Biochemist: A lone cysteine sits among the aromatic side chains of this site on DNA-binding protein G5P, from Pseudomonas phage Pf3. The binder is an antibody Fv.

The target sequence is: MNIQITFTDSVRQGTSAKGNPYTFQEGFLHLEDKPFPLQCQFFVESVIPAGSYQVPYRINVNNGRPELAFDFKAMKRA

The starting design is: VH: QVQLVQSGAEVKKPGSSVKVSCKASGGTFSNSAISWVRQAPGQGLEWMGRIFVIPDAANYAQKFQGRVTITADKSTSTAYMELSSLRSEDTAVYYCARNPSLGGVFLNYFAYWGQGTLVTVSS VL: DIQMTQSPSSVSASVGDRVTITCRASQGIKYTRAWYQQTPGKAPKLLIYAVASRASGVPSRFSGSGSGTDFTLTISSLQPEDFATYYCQQSDMGLTTFGPGTKVDIK

Folding the sequences together gives this model.
Amino acid sequence: MNIQITFTDSVRQGTSAKGNPYTFQEGFLHLEDKPFPLQCQFFVESVIPAGSYQVPYRINVNNGRPELAFDFKAMKRA
Amino acid sequence: QVQLVQSGAEVKKPGSSVKVSCKASGGTFSNSAISWVRQAPGQGLEWMGRIFVIPDAANYAQKFQGRVTITADKSTSTAYMELSSLRSEDTAVYYCARNPSLGGVFLNYFAYWGQGTLVTVSS
Amino acid sequence: DIQMTQSPSSVSASVGDRVTITCRASQGIKYTRAWYQQTPGKAPKLLIYAVASRASGVPSRFSGSGSGTDFTLTISSLQPEDFATYYCQQSDMGLTTFGPGTKVDIK
């Protein structure tokens, strides 16, 4: 299962209360049945080059609740 | 079902501080982004700031930078907003609100709201 | 700084009327556009997200549209429970701005 995500070059970096650095990057989730993408933010290990990607995902069940898990390591340019 | 339950109303003197709690139930608290929004009597909504519970990162509206602190306690599933150096214009209802998340991705709208906490600042 | 306006600031309407509320940003904003309904003494309730998507349980008489600096909320046939104040919202990198609100009153 793949979803299209467009990452922008809008990035915020900072330090958590425990002193750990984080990177927070803007993206847009493209859903086939929606006329407008969902603006969202991601915590990333390093800044993703701006552009559109096909991102693999899985549905995991956590405490009886389905959740998505994105595989950014396997994503490909769209 | 996600619920946000806030602490009770408070009456404060100018120059003091207030700390409002927001206990979350339902959903996974660790994957939460909790915002605080206030509304003065007869006025509109004013976003104050937000915390991501993991990685324990908060950001504030420029107007409140330096006076507001937003924190979260994972062990009790509770977010807090503390506003210092209170003035009469800080009299408002304070809401907590939660952004939806999807696989570690945070959306930018508020699907769940607390009931509100009235904070009255008077001499 | 993105500033938001709403028009009209208030409207008097009757049950069954079509009501349109417009929100305008001072500069072009991204697709995070949402609408909230608030009745007196209650917390705001999400109606529309991502410009045109209805939140769960929101009746189909509520619709959203728009692009660029302008977006609208339309109530196609006003019901008694729709008399409330409506707020638009945008976000930029998670920093949020609300519009000033539009009060919809019974005529």

Structural biologist: Every structure and binding effect here is computed, and none is an experimental measurement. Numbering is sequential along each chain. Antibody residues carry HC or LC, for heavy or light chain, and unlabelled residues are the target's. Each trial is compared with the parent, the best design so far.

Biochemist: What does HC Pro55Arg do in CDR-H2?

Structural biologist: It is predicted to leave binding about the same, so the parent stays. The proline rests against Tyr22 and Phe43, while arginine keeps only Phe43. LC Tyr31 also loses its packing, without an evident net cost.

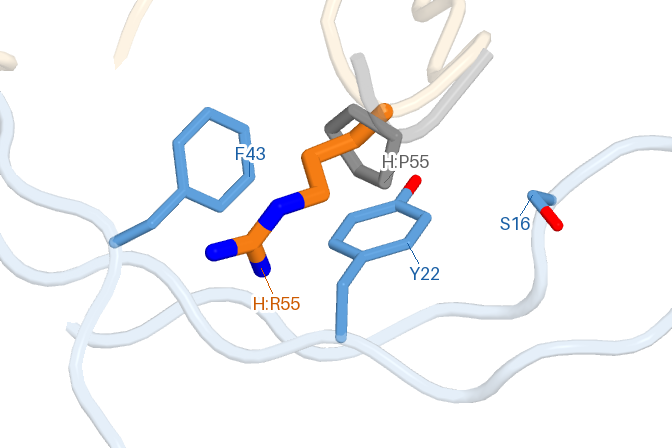
HC Pro55Arg, with the old side chain in gray, the new in orange, and target Ser16, Tyr22 and Phe43 in blue. Dashes in these pictures mark polar contacts in a single prediction; only those that persist from model to model count as bonds in the text.

Biochemist: And next door, HC Ile54Thr?

Structural biologist: It ties with the parent in silico and is not kept. Either side chain only grazes Phe43, so there is probably little to gain or lose.

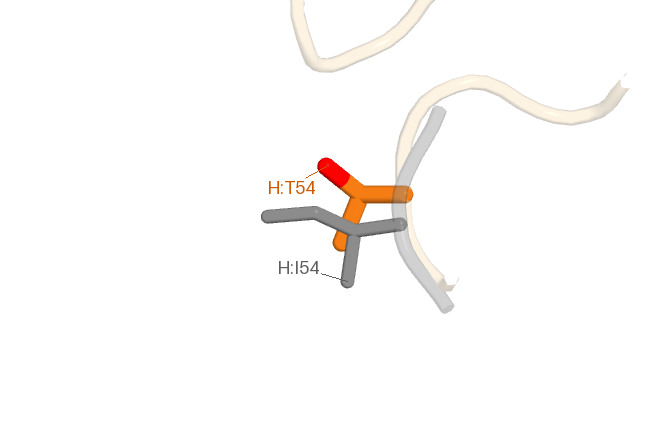
HC Ile54Thr, with no target residue near enough to draw.

Biochemist: How about HC Val105Ile with HC Phe106Asp, in CDR-H3?

Structural biologist: The pair is predicted to impair binding. HC Val105 nestles against Cys40, Phe42 and Phe70, whereas isoleucine misses Phe42. Aspartate keeps the backbone hydrogen bond to Gln41 but gives up the ring's contact with Phe43, and CDR-H2 loses its hold on Ala17. A charge may suit this aromatic surface poorly, though neither mutation is tested alone.

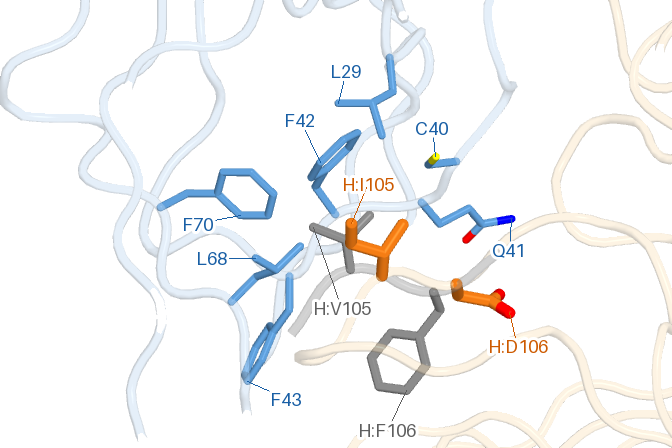
HC Val105Ile and HC Phe106Asp near target Cys40, Gln41, Phe42, Phe43 and Phe70.

Biochemist: What comes of HC Asn108Leu, LC Lys30Arg and LC Ser53Gln?

Structural biologist: By the model, binding is about as likely as before, and the parent stands. Leucine trades a hydrogen bond to Gln41 for packing against Gln39 and Gln41. Arginine loses the lysine's salt bridge to Glu26 and its contact with Phe28, while LC position 53 stays peripheral. HC Gly104 gains a backbone hydrogen bond with Phe43, so gains and losses may cancel.

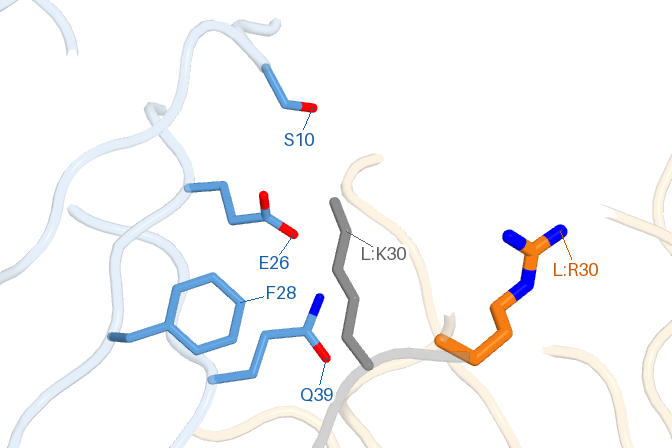
LC Lys30Arg near target Ser10, Glu26, Phe28 and Gln39.

Biochemist: What about LC Thr32Pro, in CDR-L1?

Structural biologist: It is predicted to improve binding and becomes the parent. Threonine hydrogen-bonds to Gln39, whereas proline lies against both Gln39 and Phe28. HC Asn108 now pairs its backbone with that of Gln39, although LC Lys30 loses its salt bridge. The nonpolar contact and added backbone pairing plausibly outweigh the lost polar interactions.

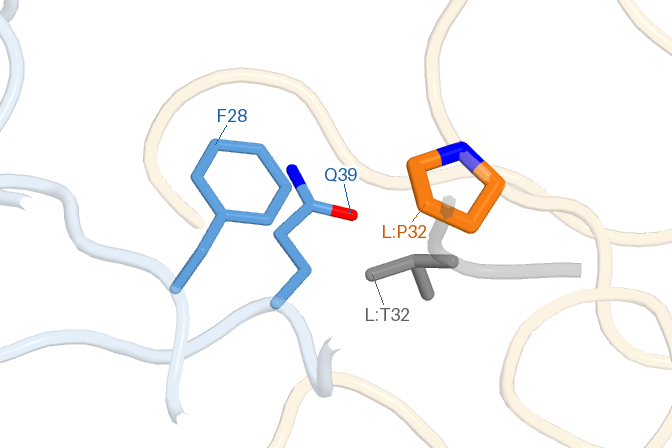
LC Thr32Pro beside target Phe28 and Gln39.

Biochemist: How does HC Asn31Arg fare in CDR-H1?

Structural biologist: It is comparable by the score and is not adopted. Both residues merely brush Glu67, so the opposite charges form no steady pair.

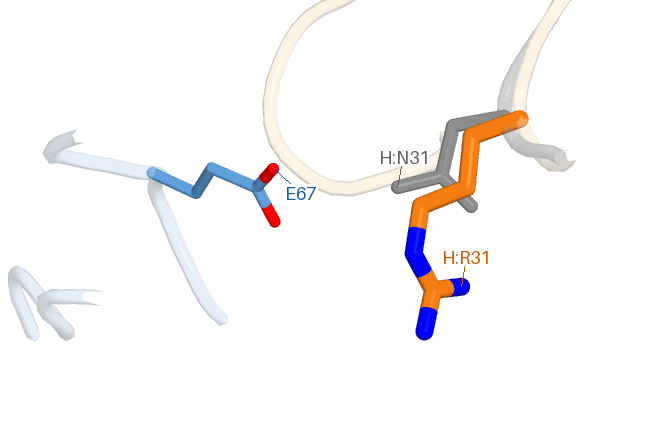
HC Asn31Arg beside target Glu67.

Biochemist: And HC Phe52Trp with LC Tyr31Phe and LC Tyr49Thr?

Structural biologist: That set underperforms in silico. Tryptophan keeps Phe24 but loses Phe43, and LC Phe31 lacks the tyrosine's contact with Gln39. In the framework, LC Tyr49 hydrogen-bonds to Lys34 and leans on Leu38, while threonine does neither, presumably being too short. Any of these losses could contribute.

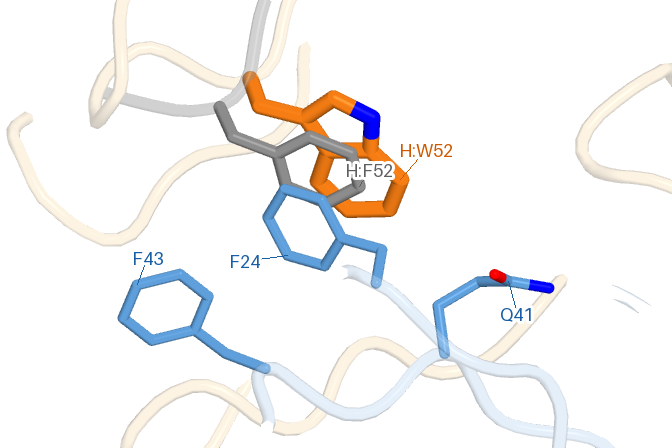
HC Phe52Trp near target Phe24, Gln41 and Phe43.

Biochemist: What happens with HC Asn99Gln, LC Val51Ile and LC Leu95Gln?

Structural biologist: The design is more likely to bind, by the model, and all three carry forward. HC Gln99 just reaches Gln41, LC Ile51 keeps the valine's contact with Phe36, and LC Gln95 loses a glancing touch on Arg12. Elsewhere, HC Pro55 and HC Phe106 gain Phe24 and HC Leu107 gains Cys40, while some Phe43 packing disappears. The benefit may lie in this resettling, but no single mutation can be credited.

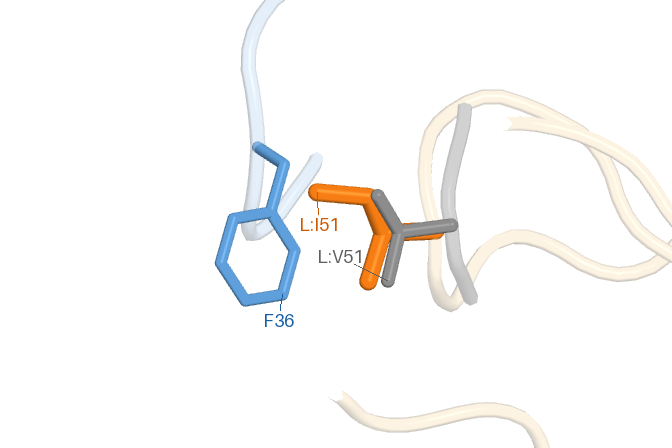
LC Val51Ile beside target Phe36.

Biochemist: What does LC Met93Leu do in CDR-L3?

Structural biologist: Predicted binding is essentially unchanged, and methionine stays. It lies across Ser10, Val11, Arg12, Phe24, Gln25, Glu26 and Gln41. Leucine, similarly sized and nonpolar, covers the same patch, though the backbone hydrogen bond to Arg12 goes.

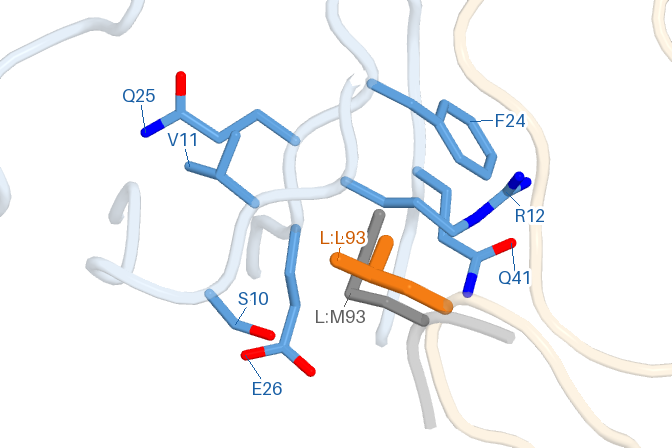
LC Met93Leu among target Ser10, Val11, Arg12, Phe24 and Glu26.

Biochemist: And HC Asn31Thr, HC Phe106Arg and LC Met93Val together?

Structural biologist: They are inferior by the score. Threonine loses the hydrogen bond that HC Asn31 makes to Glu67 in this parent, and the shorter valine no longer reaches Val11, Phe24 or Gln25. Arginine preserves the phenylalanine's contacts with Phe24 and Gln41, but brings charge to an aromatic patch. Their individual costs cannot be separated.

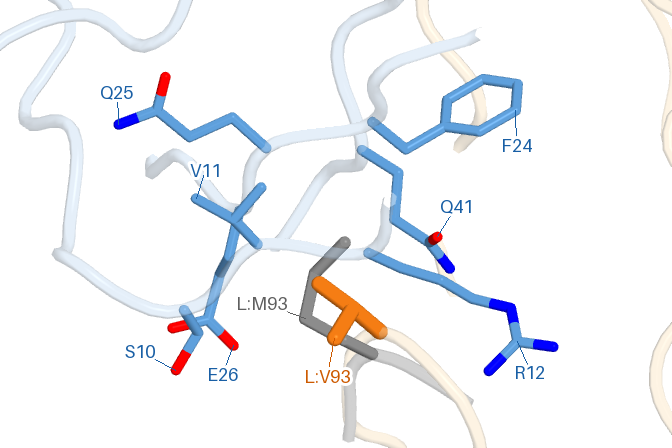
LC Met93Val among target Ser10, Val11, Arg12, Phe24 and Gln25.

Biochemist: What does HC Asn31Arg do on the present parent?

Structural biologist: Here it is predicted to impair binding. The hydrogen bond to Glu67 becomes a salt bridge, but backbone hydrogen bonds vanish between HC Gly104 and Phe43 and between LC Met93 and Arg12. Charged groups pay to shed water, so the bridge may not cover those losses.

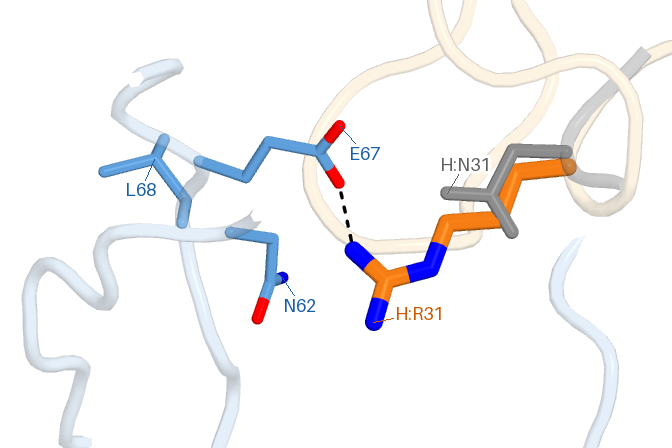
HC Asn31Arg near target Asn62, Glu67 and Leu68.

Biochemist: How about HC Ala57Pro with HC Leu102Glu?

Structural biologist: They perform on a par with the parent in silico, and neither is retained. Proline sits against Tyr22 as alanine does. Glutamate keeps the leucine's contact with Leu68, hydrogen-bonds to its backbone and also touches Glu67, whose like charge may offset the gain.

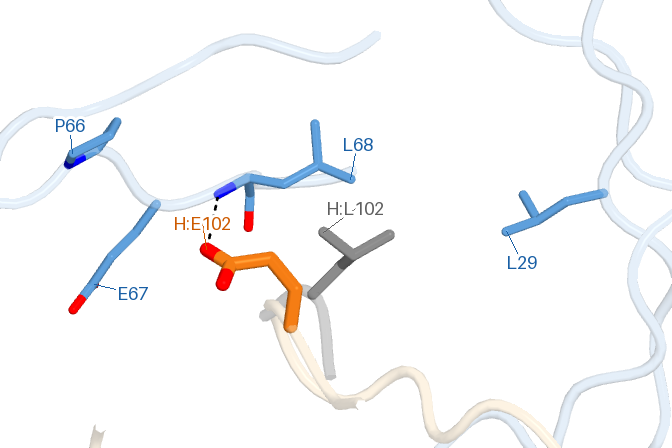
HC Leu102Glu near target Leu29, Pro66, Glu67 and Leu68.

Biochemist: What follows from HC Arg50Lys, HC Phe106Met and LC Arg33Ser?

Structural biologist: That design is less likely to bind, by the model. Lysine gains a hydrogen bond to Gln41 as HC Asn108 loses its own. Methionine keeps the backbone pairing with Gln41 but leaves Phe24, and serine drops faint contacts with Phe28 and Gln39. Losing the ring is one possible cause among several.

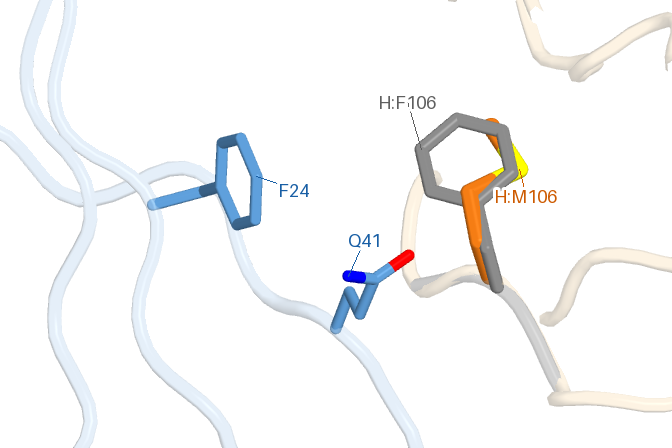
HC Phe106Met beside target Phe24 and Gln41.

Biochemist: And HC Leu107Ser with LC Ile51Leu?

Structural biologist: The pair underperforms in silico. HC Leu107 covers Leu38 and Cys40, which the small, polar serine hardly reaches, and neighbouring HC Asn108 loses its backbone pairing with Gln39. LC Leu51 still meets Phe36, so the contacts point toward the serine without proving it responsible.

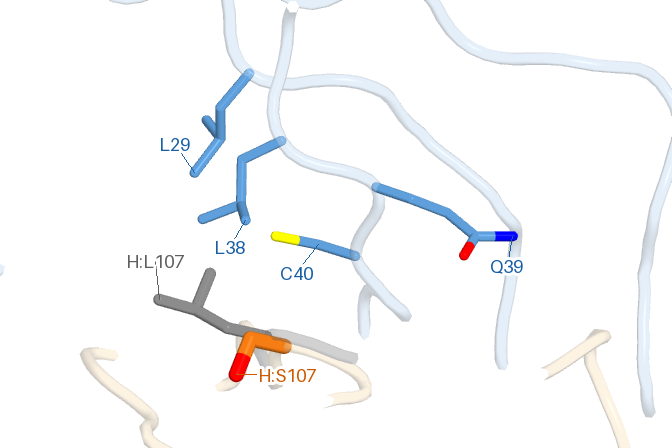
HC Leu107Ser near target Leu29, Leu38, Gln39 and Cys40.

Biochemist: What about HC Phe52Tyr, HC Leu107Trp and LC Met93Leu?

Structural biologist: This trial is inferior to the parent by the score. Tyrosine keeps Phe24, and tryptophan adds Leu29 to Leu38 and Cys40, but LC Leu93 holds only Ser10 and Val11. Since LC Met93Leu alone is neutral on this parent, the larger aromatics may shift the fit and draw it off its patch.

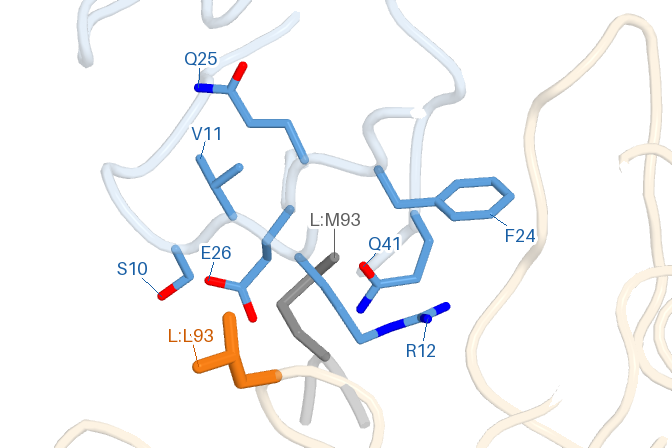
LC Met93Leu with target Ser10, Val11, Arg12, Phe24 and Gln41.

Biochemist: How does HC Asn31Arg do alongside HC Gly104Phe?

Structural biologist: The combination outperforms the parent in silico and replaces it. Phenylalanine keeps the glycine's backbone hydrogen bond with Phe43 and lays a ring against that residue. Arginine again forms a salt bridge with Glu67. Because arginine alone does worse on the same parent, the gain appears to come from HC Gly104Phe, at least in this pairing, perhaps because the ring steadies the backbone contact.

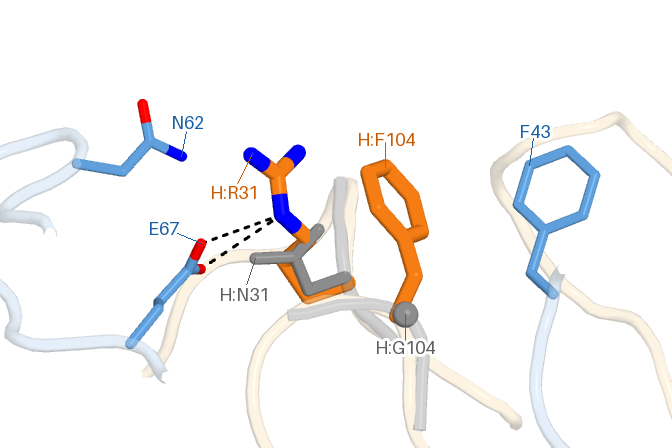
HC Gly104Phe and HC Asn31Arg with target Phe43, Asn62 and Glu67.

Biochemist: And HC Phe52Ile, HC Pro55Val and LC Met93Trp?

Structural biologist: They are predicted to impair binding severely. Isoleucine still meets Phe24, while valine exchanges Phe24 for Ser16. Tryptophan covers the methionine's patch and hydrogen-bonds to Ser10, but lacks the backbone bond to Arg12. Elsewhere, HC Ala57 leaves Tyr22, and hydrogen bonds break from HC Asn108 to Gln41 and from LC Ser91 to Gln39. Crowding is possible, but the contacts do not fully explain so large a drop.

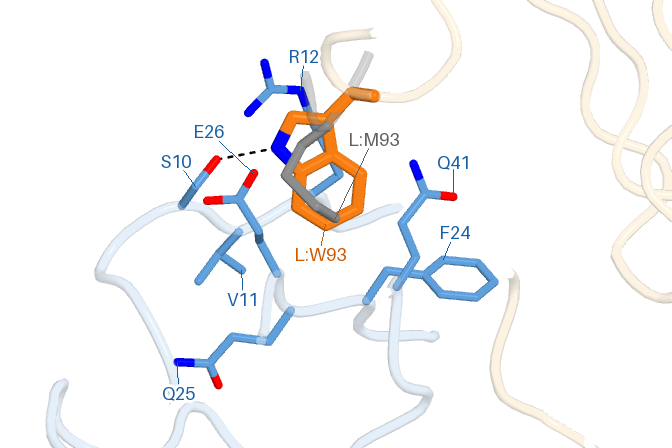
LC Met93Trp among target Ser10, Arg12, Phe24, Glu26 and Gln41.

Biochemist: Which design is best overall?

Structural biologist: The one carrying HC Asn31Arg, HC Asn99Gln, HC Gly104Phe, LC Thr32Pro, LC Val51Ile and LC Leu95Gln. It is far superior to the start by the score, and its interface is modelled with confidence.

Its sequence is: VH: QVQLVQSGAEVKKPGSSVKVSCKASGGTFSRSAISWVRQAPGQGLEWMGRIFVIPDAANYAQKFQGRVTITADKSTSTAYMELSSLRSEDTAVYYCARQPSLGFVFLNYFAYWGQGTLVTVSS VL: DIQMTQSPSSVSASVGDRVTITCRASQGIKYPRAWYQQTPGKAPKLLIYAIASRASGVPSRFSGSGSGTDFTLTISSLQPEDFATYYCQQSDMGQTTFGPGTKVDIK

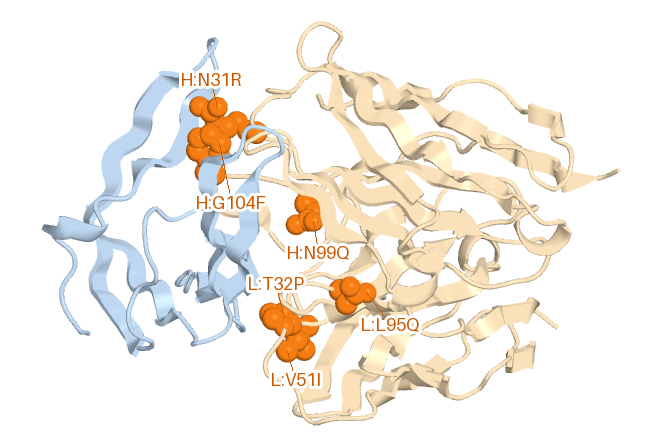
The whole final complex, with the target in pale blue, the binder in pale orange and side chains that differ from the start as orange spheres.

Biochemist: So what does this target want from a binder?

Structural biologist: The predictions favor a CDR-H3 that pairs with the strand around Cys40, through backbone hydrogen bonds from HC Phe104 to Phe43, HC Phe106 to Gln41 and HC Asn108 to Gln39. They favor aromatic rings at HC 104 and HC 106, against Phe43 and Phe24, and moderate aliphatic side chains at HC 105 and HC 107, around Cys40.

Beyond that loop, the model prefers methionine or leucine at LC 93 and proline at LC 32. The best design also keeps HC Phe52 and HC Pro55 against Phe24, LC Tyr49 against Lys34 and Leu38, and an aliphatic residue at LC 51 against Phe36.

The predictions discourage removing the ring at HC 106, or making HC 107 or LC 93 much smaller or bulkier, though that evidence comes from combined mutations. An added salt bridge to Glu67 brings no predicted gain alone. What they favor most is well-fitted nonpolar packing that leaves the backbone pairing intact.